# Substitutions in a minibinder against a bacterial NifU family protein

The target is a bacterial SUF system NifU family Fe-S cluster assembly protein.

Target sequence: MESLDELYHEVILDHFSNPRCKGEMRNPDASVEVYNPLCGDRVEVMVQVGDDGTIKDISFEGSGCSISQASASMMAEICEGLALDDVVKLYDMFDHLVKKGREGYSEEELEELGDALALEGVRKFPARIRCAVLAWEALREALSKARGGAS

Starting binder sequence: RRPRHSTKQYLRYLLDLQLPAPIARQIMAEVSRRLAGKDDDENIELWFATVFEVTKSRFERGLLPDDFDLEEFEKDLNELYPYVKRRMAQ

Predicted starting complex, target first:
């Protein structure tokens, strides 16, 4: 009988090995690079925001551990096409998930995280929590810049 | 739907959970050199043993971060080993 932890290993490895939305963006509305000196991870997030207030296109580049790269891939996949307010809600839920767990969220809400839900096991490794959120922080900053403000 | 991952990829992931990426990379590079053309997934036991030996050697030489716990790493390795064997047999 497979455990949920074993299943999550496969999803994380898939995103690391076959990243979604990884690449340079021709004309981003905003580009933000973040770096975590404690784990040596670097993630750049690039976005285009459509006139309707949704993410028209999203991509990332970077280098680092499998956790940060897989998280960036998961993030880009689920956030493409979403309204900016929905992205902020996902950010808050993901941040809570990796730091505090599932409590406070329904199963239906958590399903909105898609494959990113697999990263909940990172809580067991506190030094890696920052790796998991790095891309999401870059995205939040990029969206703030695309709307003309600082985060 | 049924992605296949190499023994090397599983071990790199485990190292990334417990060590900064540059150090995990260095360990895997040394492991690859020791295994010299024997990076076939069929040698699961050899991969696991060599990762442990390289990691343990660096730990004993004071080359890993202060928060690294060799006993916890060995426990996690021992838990991962039967899982990887099962996946490779499928």
């Amino acid at each position: 009988m497979e455990s949920l932890d074993e299943l999550y290993h496969e999803v994380i490895l898939d995103h690391f090995s076959n990243p979604r939305c990884k690449g340079e963006m021709r004309n981003p509305d905003a580009s933000v690079e973040v770096y975590n000196p404690l784990c040596g991870d670097r993630v750049e997030v690039m976005v285009q925001v459509g006139d309707d207030g949704t993410i028209k296109d999203i991509s990332f580049e970077g280098s680092g551990c499998s956790i940060s790269q897989a998280s960036a891939s998961m993030m880009a996949e689920i956030c493409e096409g979403l309204a900016l307010d929905d992205v902020v809600k996902l950010y808050d839920m993901f941040d809570h998930l990796v730091k505090k767990g599932r409590e406070g969220y329904s199963e239906e809400e958590l399903e909105e995280l898609g494959d990113a839900l697999a990263l909940e096991g990172v809580r067991k490794f506190p030094a890696r929590i920052r790796c998991a959120v790095l891309a999401w922080e870059a995205l939040r900053e990029a969206l703030s810049k695309a709307r003309g403000g600082a985060s | 739907r049924r992605p296949r991952h190499s023994t090397k990829q599983y071990l790199r992931y485990l190292l990334d959970l417990q060590l900064p990426a540059p150090i995990a990379r260095q360990i895997m590079a040394e492991v690859s050199r020791r295994l010299a053309g024997k990076d076939d997934d069929e040698n699961i036991e050899l991969w696991f043993a060599t990762v442990f030996e390289v990691t343990k050697s660096r730990f004993e030489r004071g080359l890993l971060p202060d928060d690294f716990d060799l006993e916890e790493f060995e426990k996690d390795l021992n838990e991962l080993y039967p899982y990887v064997k099962r996946r490779m047999a499928q």

All structures and binding outcomes described here come from computation, and none has been measured.

## 1. Arg86Gly

What does Arg86Gly, in the binder's fourth helix, do to the starting design? It ranks about the same, so the starting design remains the template, the best so far and the basis for the next substitution.

Arg86 forms a salt bridge with target Glu6, whereas glycine makes no lasting contact. Binder Tyr83 also loses its hydrogen bond to the Glu6 backbone, but binder Glu72 and Asp76 gain salt bridges with target Lys124. The original bridge seems dispensable, or else the new ones compensate.

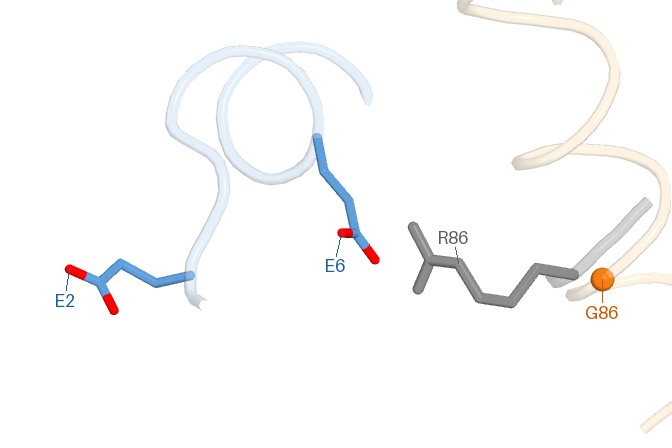
Arg86Gly near target Glu2 and Glu6, with the old side chain gray, the new one orange and target residues blue. The close-ups each come from a single predicted structure, whose polar contacts are dashed; the text follows the consensus of the predictions, so the two can differ.

## 2. Leu17Ile and Tyr83Arg

How does the binder fare with Leu17Ile in helix 1 and Tyr83Arg in helix 4? The predicted effect is neutral, and the template stays.

Leu17 rests against target Ile67 and Phe125. In a shifted pose, isoleucine keeps Phe125 but trades Ile67 for target Leu7 and Tyr8. Arg83 only grazes target Leu4 and Tyr8, giving up the tyrosine's hydrogen bonds and packing at target Glu6 and Glu10. Because the whole binder moves, neither substitution can be judged separately.

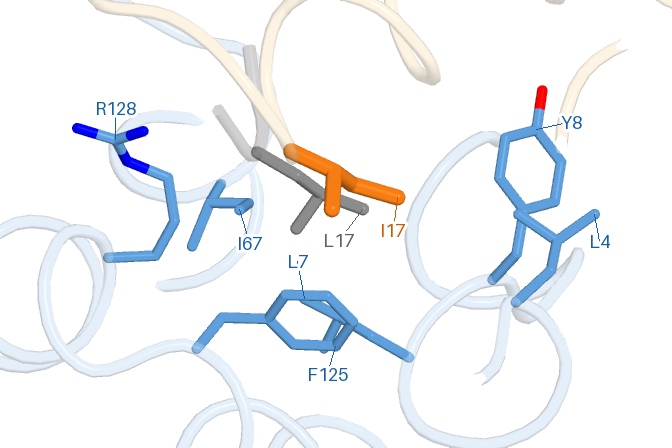
Leu17Ile with target Leu7, Tyr8, Ile67 and Phe125.

## 3. Tyr13Arg and Arg86Tyr

What if Tyr13Arg in helix 1 accompanies Arg86Tyr in helix 4? By the model, this design is less likely to bind, and it is set aside.

In the template, Tyr13 lies against target His9, Ile12 and Leu13, and Arg86 pairs with target Glu6. The variant cannot be placed reliably, so its contacts are unknown. Since design 1 tolerates losing Arg86, a charge on the largely nonpolar patch under position 13 is the likelier problem, though the pair cannot prove it.

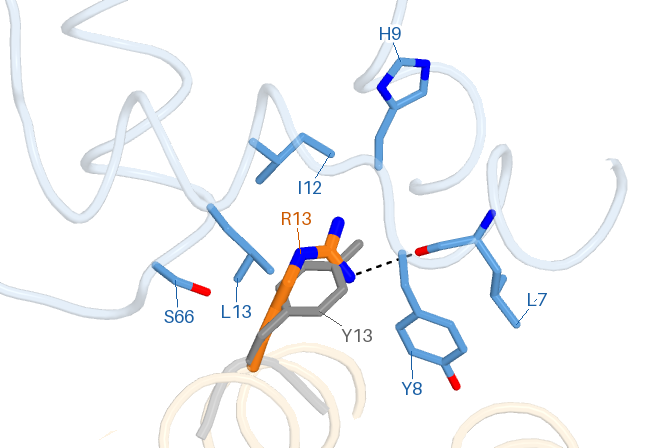
Tyr13Arg with target His9, Ile12 and Leu13.

## 4. Asp16Pro and Arg87Phe

Where do Asp16Pro in helix 1 and Arg87Phe in helix 4 leave the design? It ranks lower, and neither substitution is kept.

Asp16 touches target Cys65 and hydrogen bonds to both the backbone and side chain of target Ser66, while Arg87 forms a salt bridge with target Glu10. No dependable pose emerges for the variant. Neither new side chain can supply those polar interactions, and proline may also distort the helix.

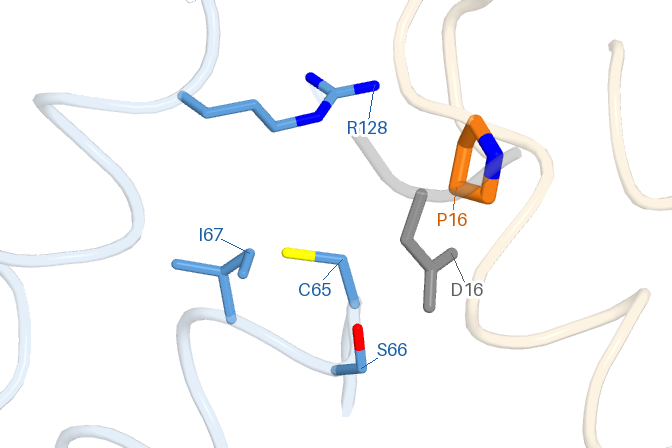
Asp16Pro with target Cys65, Ser66 and Ile67.

## 5. Leu19Gln

Does Leu19Gln, in the loop after helix 1, matter? The ranking is essentially unchanged, as is the template.

Leucine and glutamine both merely brush target Arg128, which suggests that this position lies at the edge of the interface. A backbone hydrogen bond between binder Ala21 and target Cys39 disappears without evident cost.

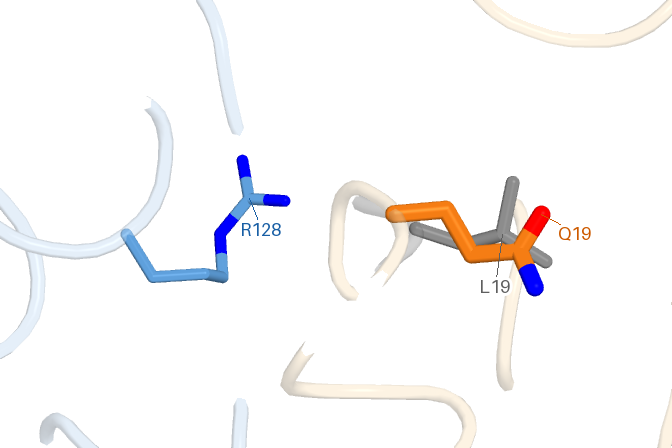
Leu19Gln beside target Arg128.

## 6. His5Asn and Asp67Glu

What follows from the loop substitutions His5Asn and Asp67Glu? They are predicted to leave binding much as it is, and are not carried forward.

Like histidine, Asn5 hydrogen bonds to target Glu10 and leans on target Leu13, so a smaller polar group can apparently fill the role. Binder Asp67 has only a faint contact with target Ala127, and glutamate has no steady one. Elsewhere, binder Tyr13 and Leu14 pick up target Tyr8, while binder Tyr83 leaves target Glu6.

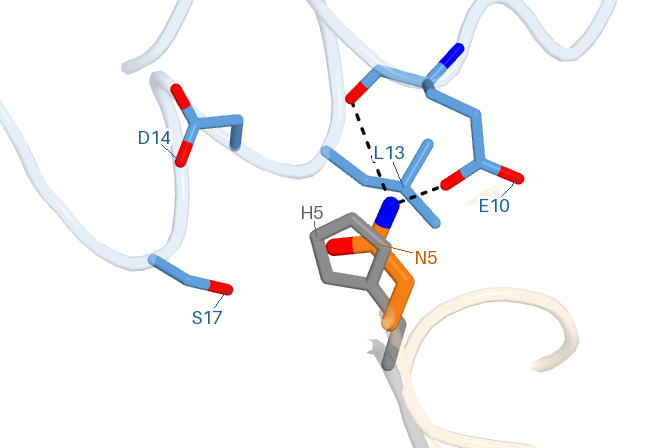
His5Asn with target Glu10, Leu13 and Asp14.

## 7. Asp16Asn and Ala21Val

How do Asp16Asn in helix 1 and Ala21Val in helix 2 compare with the template? Their predicted effect is negative, so both are dropped.

The template holds Asp16 at target Ser66 and fits Ala21 against target Gly64 and Cys65, with a backbone hydrogen bond to target Cys39. The variant's placement is uncertain. Asparagine removes a charge that may strengthen the Ser66 hydrogen bonds, and valine may crowd the target's loop. Either could be responsible.

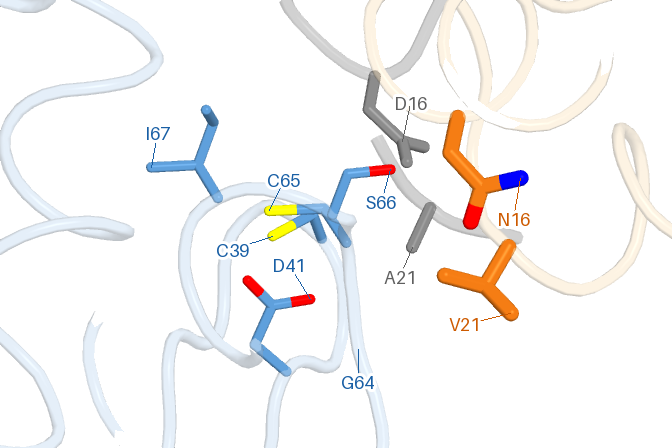
Asp16Asn and Ala21Val with target Cys39, Gly64, Cys65 and Ser66.

## 8. Gln18Phe

What happens with Gln18Phe at the end of helix 1? This design ranks far higher and becomes the template.

Both side chains meet target Phe125, so the partner stays the same while the chemistry changes. An aromatic ring probably covers that hydrophobic residue better than a polar amide does. Binder His5 also gains contact with target Asp14, and binder Tyr83 loses its hydrogen bond to the backbone of target Glu6.

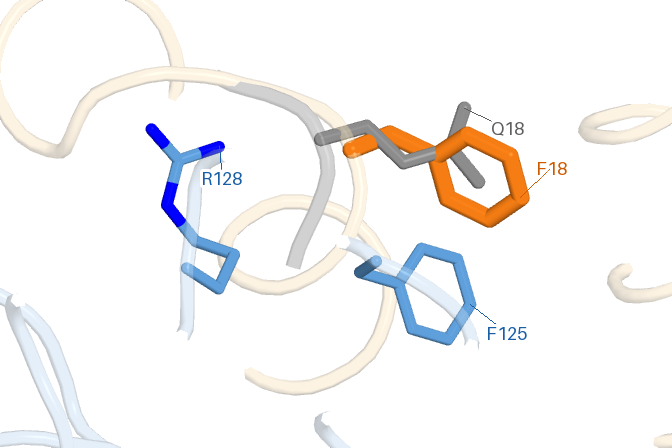
Gln18Phe with target Phe125 and Arg128.

## 9. Tyr13Gly

What is the effect of Tyr13Gly, in helix 1 of the new template? It is predicted to impair binding greatly, and tyrosine stays.

Here Tyr13 hydrogen bonds to target His9 and covers His9, Ile12 and Leu13. Glycine scarcely reaches target Leu13 and Ser66, and new contacts from binder Asp16 and Leu17 do not compensate. This single substitution marks Tyr13 as a likely anchor, although glycine's tendency to loosen helices may add to the loss.

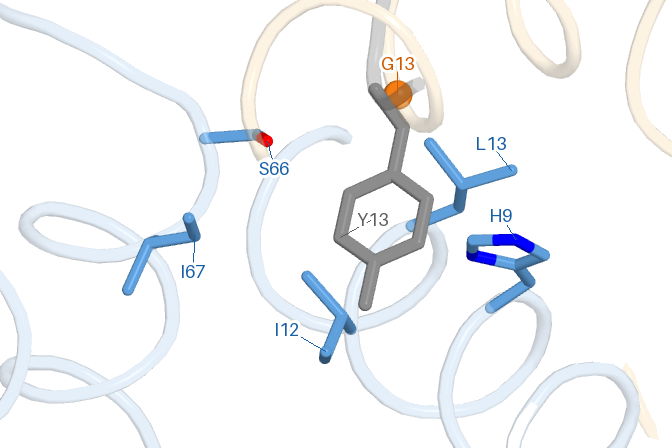
Tyr13Gly with target His9, Ile12, Leu13 and Ser66.

## 10. Gln9Leu and Tyr81Ala

How does the design respond to Gln9Leu in helix 1 with Tyr81Ala in helix 4? It ranks better, and both substitutions enter the template.

Gln9 hydrogen bonds to target Ser17, whereas leucine settles against target Leu13 and Phe16. Burying nonpolar surface may be worth more here than a polar bond that competes with water. Position 81 has no persistent target contact before or after, which makes Leu9 the more plausible contributor, but an indirect effect of Ala81 remains possible.

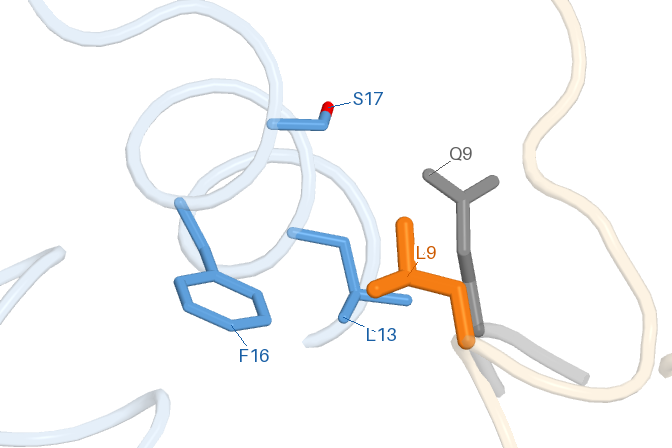
Gln9Leu with target Leu13, Phe16 and Ser17.

## 11. Tyr13Asn and Leu17Met

What comes of placing Tyr13Asn and Leu17Met together in helix 1? The pair ranks worse, leaving the template as it is.

Asn13 hydrogen bonds to target His9 and Ser66 and still touches target Leu13, but loses the ring's packing against target His9 and Ile12. Met17 retains leucine's partners, target Ile67 and Phe125. Taken with design 9, this suggests that hydrogen bonds cannot replace bulk at position 13, though methionine may share the cost.

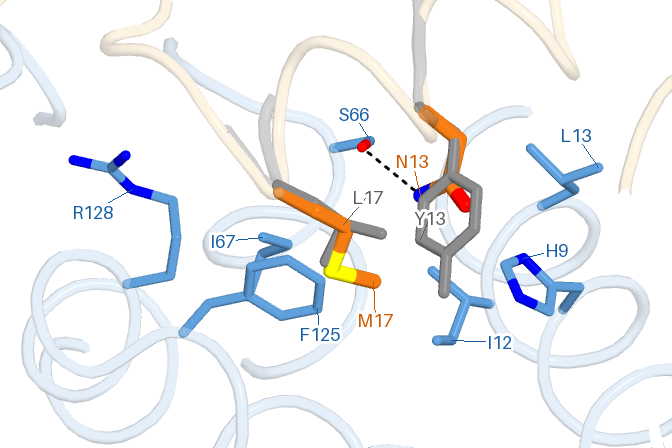
Tyr13Asn and Leu17Met with target His9, Ile12, Leu13, Ser66, Ile67 and Phe125.

## 12. Leu17Ala and Ala21Ser

What does the model make of Leu17Ala in helix 1 and Ala21Ser in helix 2? It finds the design much less likely to bind, so neither is retained.

Ala17 keeps target Phe125 but falls short of target Ile67, which binder Tyr13 now touches. Ser21 stays against target Gly64 and Cys65, exchanging the backbone hydrogen bond with target Cys39 for a bond to the Cys65 backbone. Binder Tyr83 and Arg86 lose target Glu6. An underfilled hydrophobic site at position 17 is a reasonable explanation, but is not isolated.

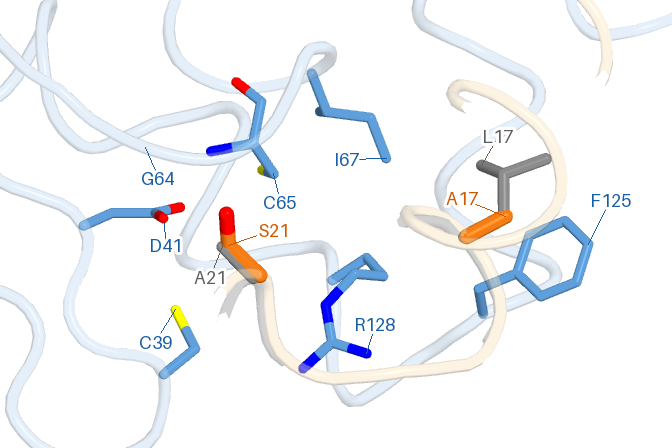
Leu17Ala and Ala21Ser with target Cys39, Gly64, Cys65, Ile67 and Phe125.

## 13. Leu19Glu and Tyr83Asn

Do Leu19Glu, in the loop after helix 1, and Tyr83Asn in helix 4 move the ranking? It stays about level, and the template stands.

Like leucine, Glu19 only skims target Arg128, forming no salt bridge despite the opposite charges. Asn83 still touches target Glu6 but gives up the tyrosine's packing and hydrogen bond with target Glu10. In line with designs 2 and 5, both positions appear permissive.

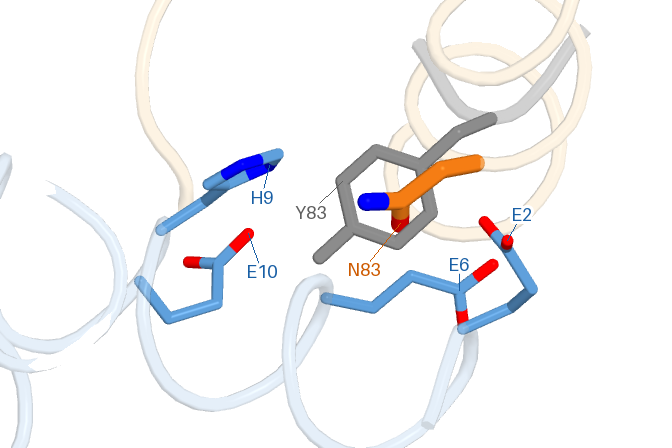
Tyr83Asn with target Glu6, His9 and Glu10.

## 14. Tyr10Gln and Phe18Ile

What is the result of Tyr10Gln and Phe18Ile, both in helix 1? The predicted effect is strongly negative, and the template keeps both aromatic residues.

Tyr10 hydrogen bonds to target Glu10 and lies across Glu10 and Leu13. Glutamine keeps Leu13 but bonds to target His9 instead. Ile18 still meets target Phe125, though with a smaller, branched surface. Design 8 suggests that the ring at position 18 matters, but the loss cannot be divided between the substitutions.

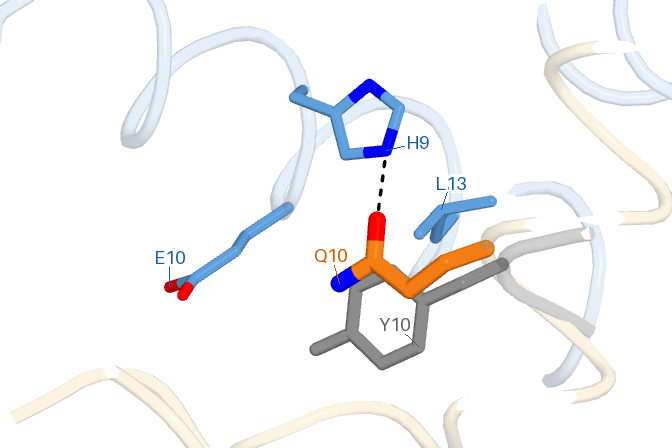
Tyr10Gln with target His9, Glu10 and Leu13.

## 15. Leu17Tyr

How does Leu17Tyr in helix 1 fare? It ranks lower, so leucine remains.

Tyrosine preserves the contacts with target Ile67 and Phe125 and adds target Val122. Elsewhere, binder Tyr83 gains target His9 and binder His5 loses target Asp14. These contacts do not readily explain the decline. The rigid ring or its hydroxyl may fit this nonpolar site less well than a medium-sized aliphatic chain.

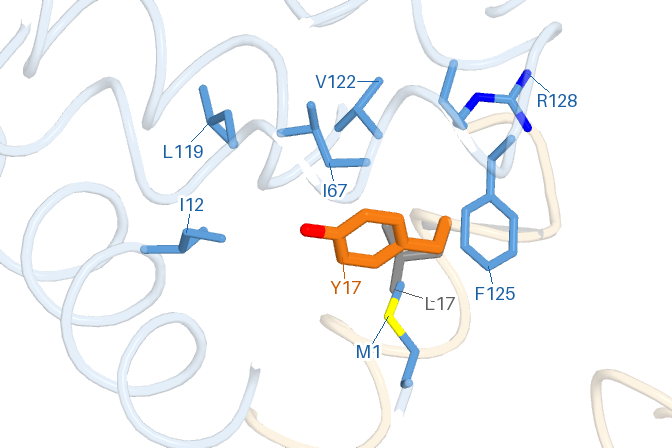
Leu17Tyr with target Ile67, Val122 and Phe125.

## 16. Asp16Ser and Leu17Ala

What about the helix 1 neighbors Asp16Ser and Leu17Ala? Together they are predicted to impair binding severely, and both are discarded.

In the template, these positions engage target Cys65 and Ser66, and target Ile67 and Phe125, respectively. The model finds no trustworthy arrangement for the variant. Shortening both side chains probably weakens adjoining polar and hydrophobic contacts at once.

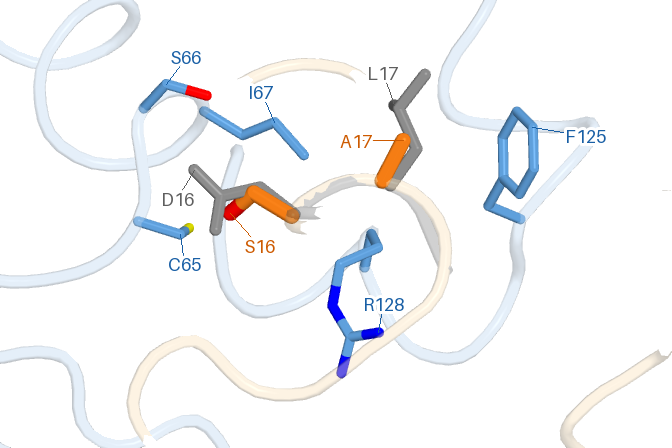
Asp16Ser and Leu17Ala laid onto the template's pose, with target Cys65, Ser66, Ile67 and Phe125.

## 17. His5Leu and Asp16Glu

Where does a design with His5Leu, in the opening loop, and Asp16Glu, in helix 1, rank? It ranks worse than the template and is not kept.

Leu5 touches target Glu10 and Leu13 but loses histidine's hydrogen bond to Glu10 and its contact with target Asp14. Glu16 reproduces aspartate's interactions with target Cys65 and Ser66, yet binder Pro20 and Ala21 lose target Cys39 and Gly64, respectively. The longer acid may displace this part of the binder, or the missing hydrogen bond at position 5 may matter.

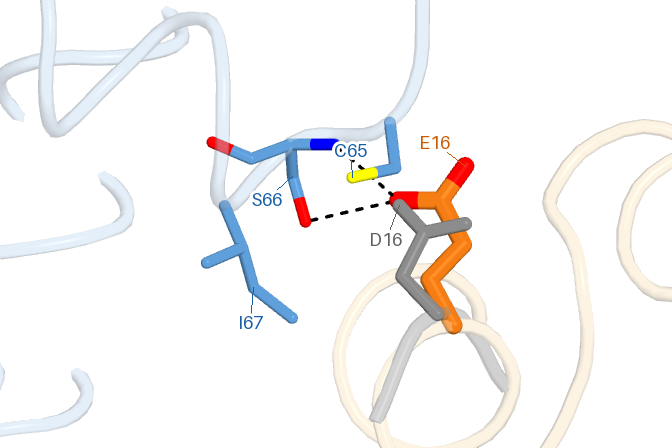
Asp16Glu with target Cys65, Ser66 and Ile67.

## 18. Arg12Val and Leu80Met

What do Arg12Val in helix 1 and Leu80Met in helix 4 bring? They are predicted to improve binding, and both join the template.

Arg12 hydrogen bonds to the backbone of target Gly64, whereas valine only lightly touches target Phe16 and Ser66. Binder Arg25 now bonds to that backbone instead. Met80 rests against target His9, which leucine hardly reaches. Binder Tyr13 also gains target Ile67, and binder Tyr83 bonds to target Glu2, while binder Pro20 leaves target Cys39. A closer overall fit may explain the gain, but neither substitution is tested alone.

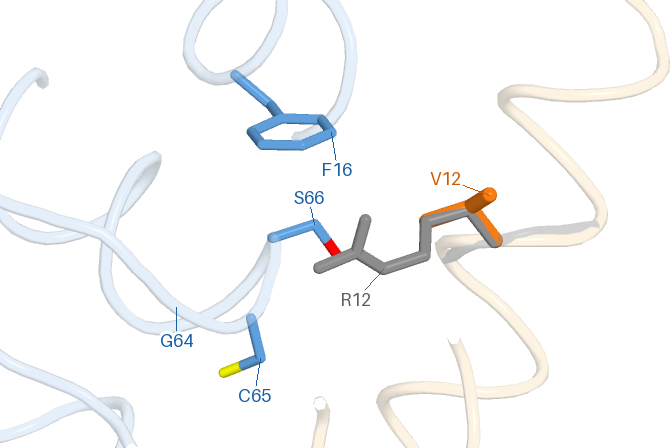
Arg12Val with target Phe16, Gly64, Cys65 and Ser66.

## The resulting binder

Design 18 is the best overall, carrying Gln9Leu, Arg12Val, Gln18Phe, Leu80Met and Tyr81Ala. It ranks far higher than the starting design, and its interface is predicted with confidence.

Final binder sequence: RRPRHSTKLYLVYLLDLFLPAPIARQIMAEVSRRLAGKDDDENIELWFATVFEVTKSRFERGLLPDDFDLEEFEKDLNEMAPYVKRRMAQ

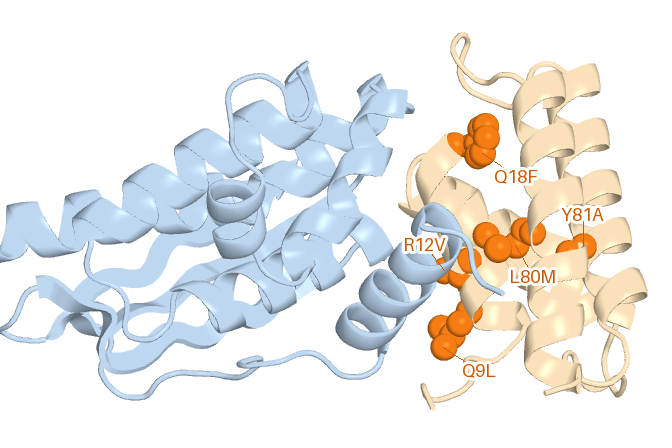
The final complex, with the target pale blue, the binder pale orange and side chains that differ from the start as orange spheres.

## What this target wants from a binder

The predictions favor an interface carried by the binder's first helix. The clearest evidence supports tyrosine at position 13, covering target His9, Ile12 and Leu13, and phenylalanine at 18, against target Phe125. Between them, position 17 favors a medium-sized aliphatic residue such as leucine, facing target Ile67 and Phe125.

Other preferences rest on paired substitutions and are less certain. Every design that replaces Asp16 ranks lower, pointing to a short acid for target Ser66. The model also favors leucine at 9 against target Leu13 and Phe16, tyrosine at 10 and a hydrogen-bonding residue at 5 for target Glu10, and alanine at 21 beside target Gly64 and Cys65. Val12 and Met80 are favored as a pair, while positions 19, 83 and 86 tolerate variation.

The predictions argue against stripping the ring from position 13 or 18, shrinking position 17 to alanine or enlarging it to tyrosine, and replacing Asp16. They reward side chains that match the target's shape and chemistry, and an added contact alone does not ensure a higher rank.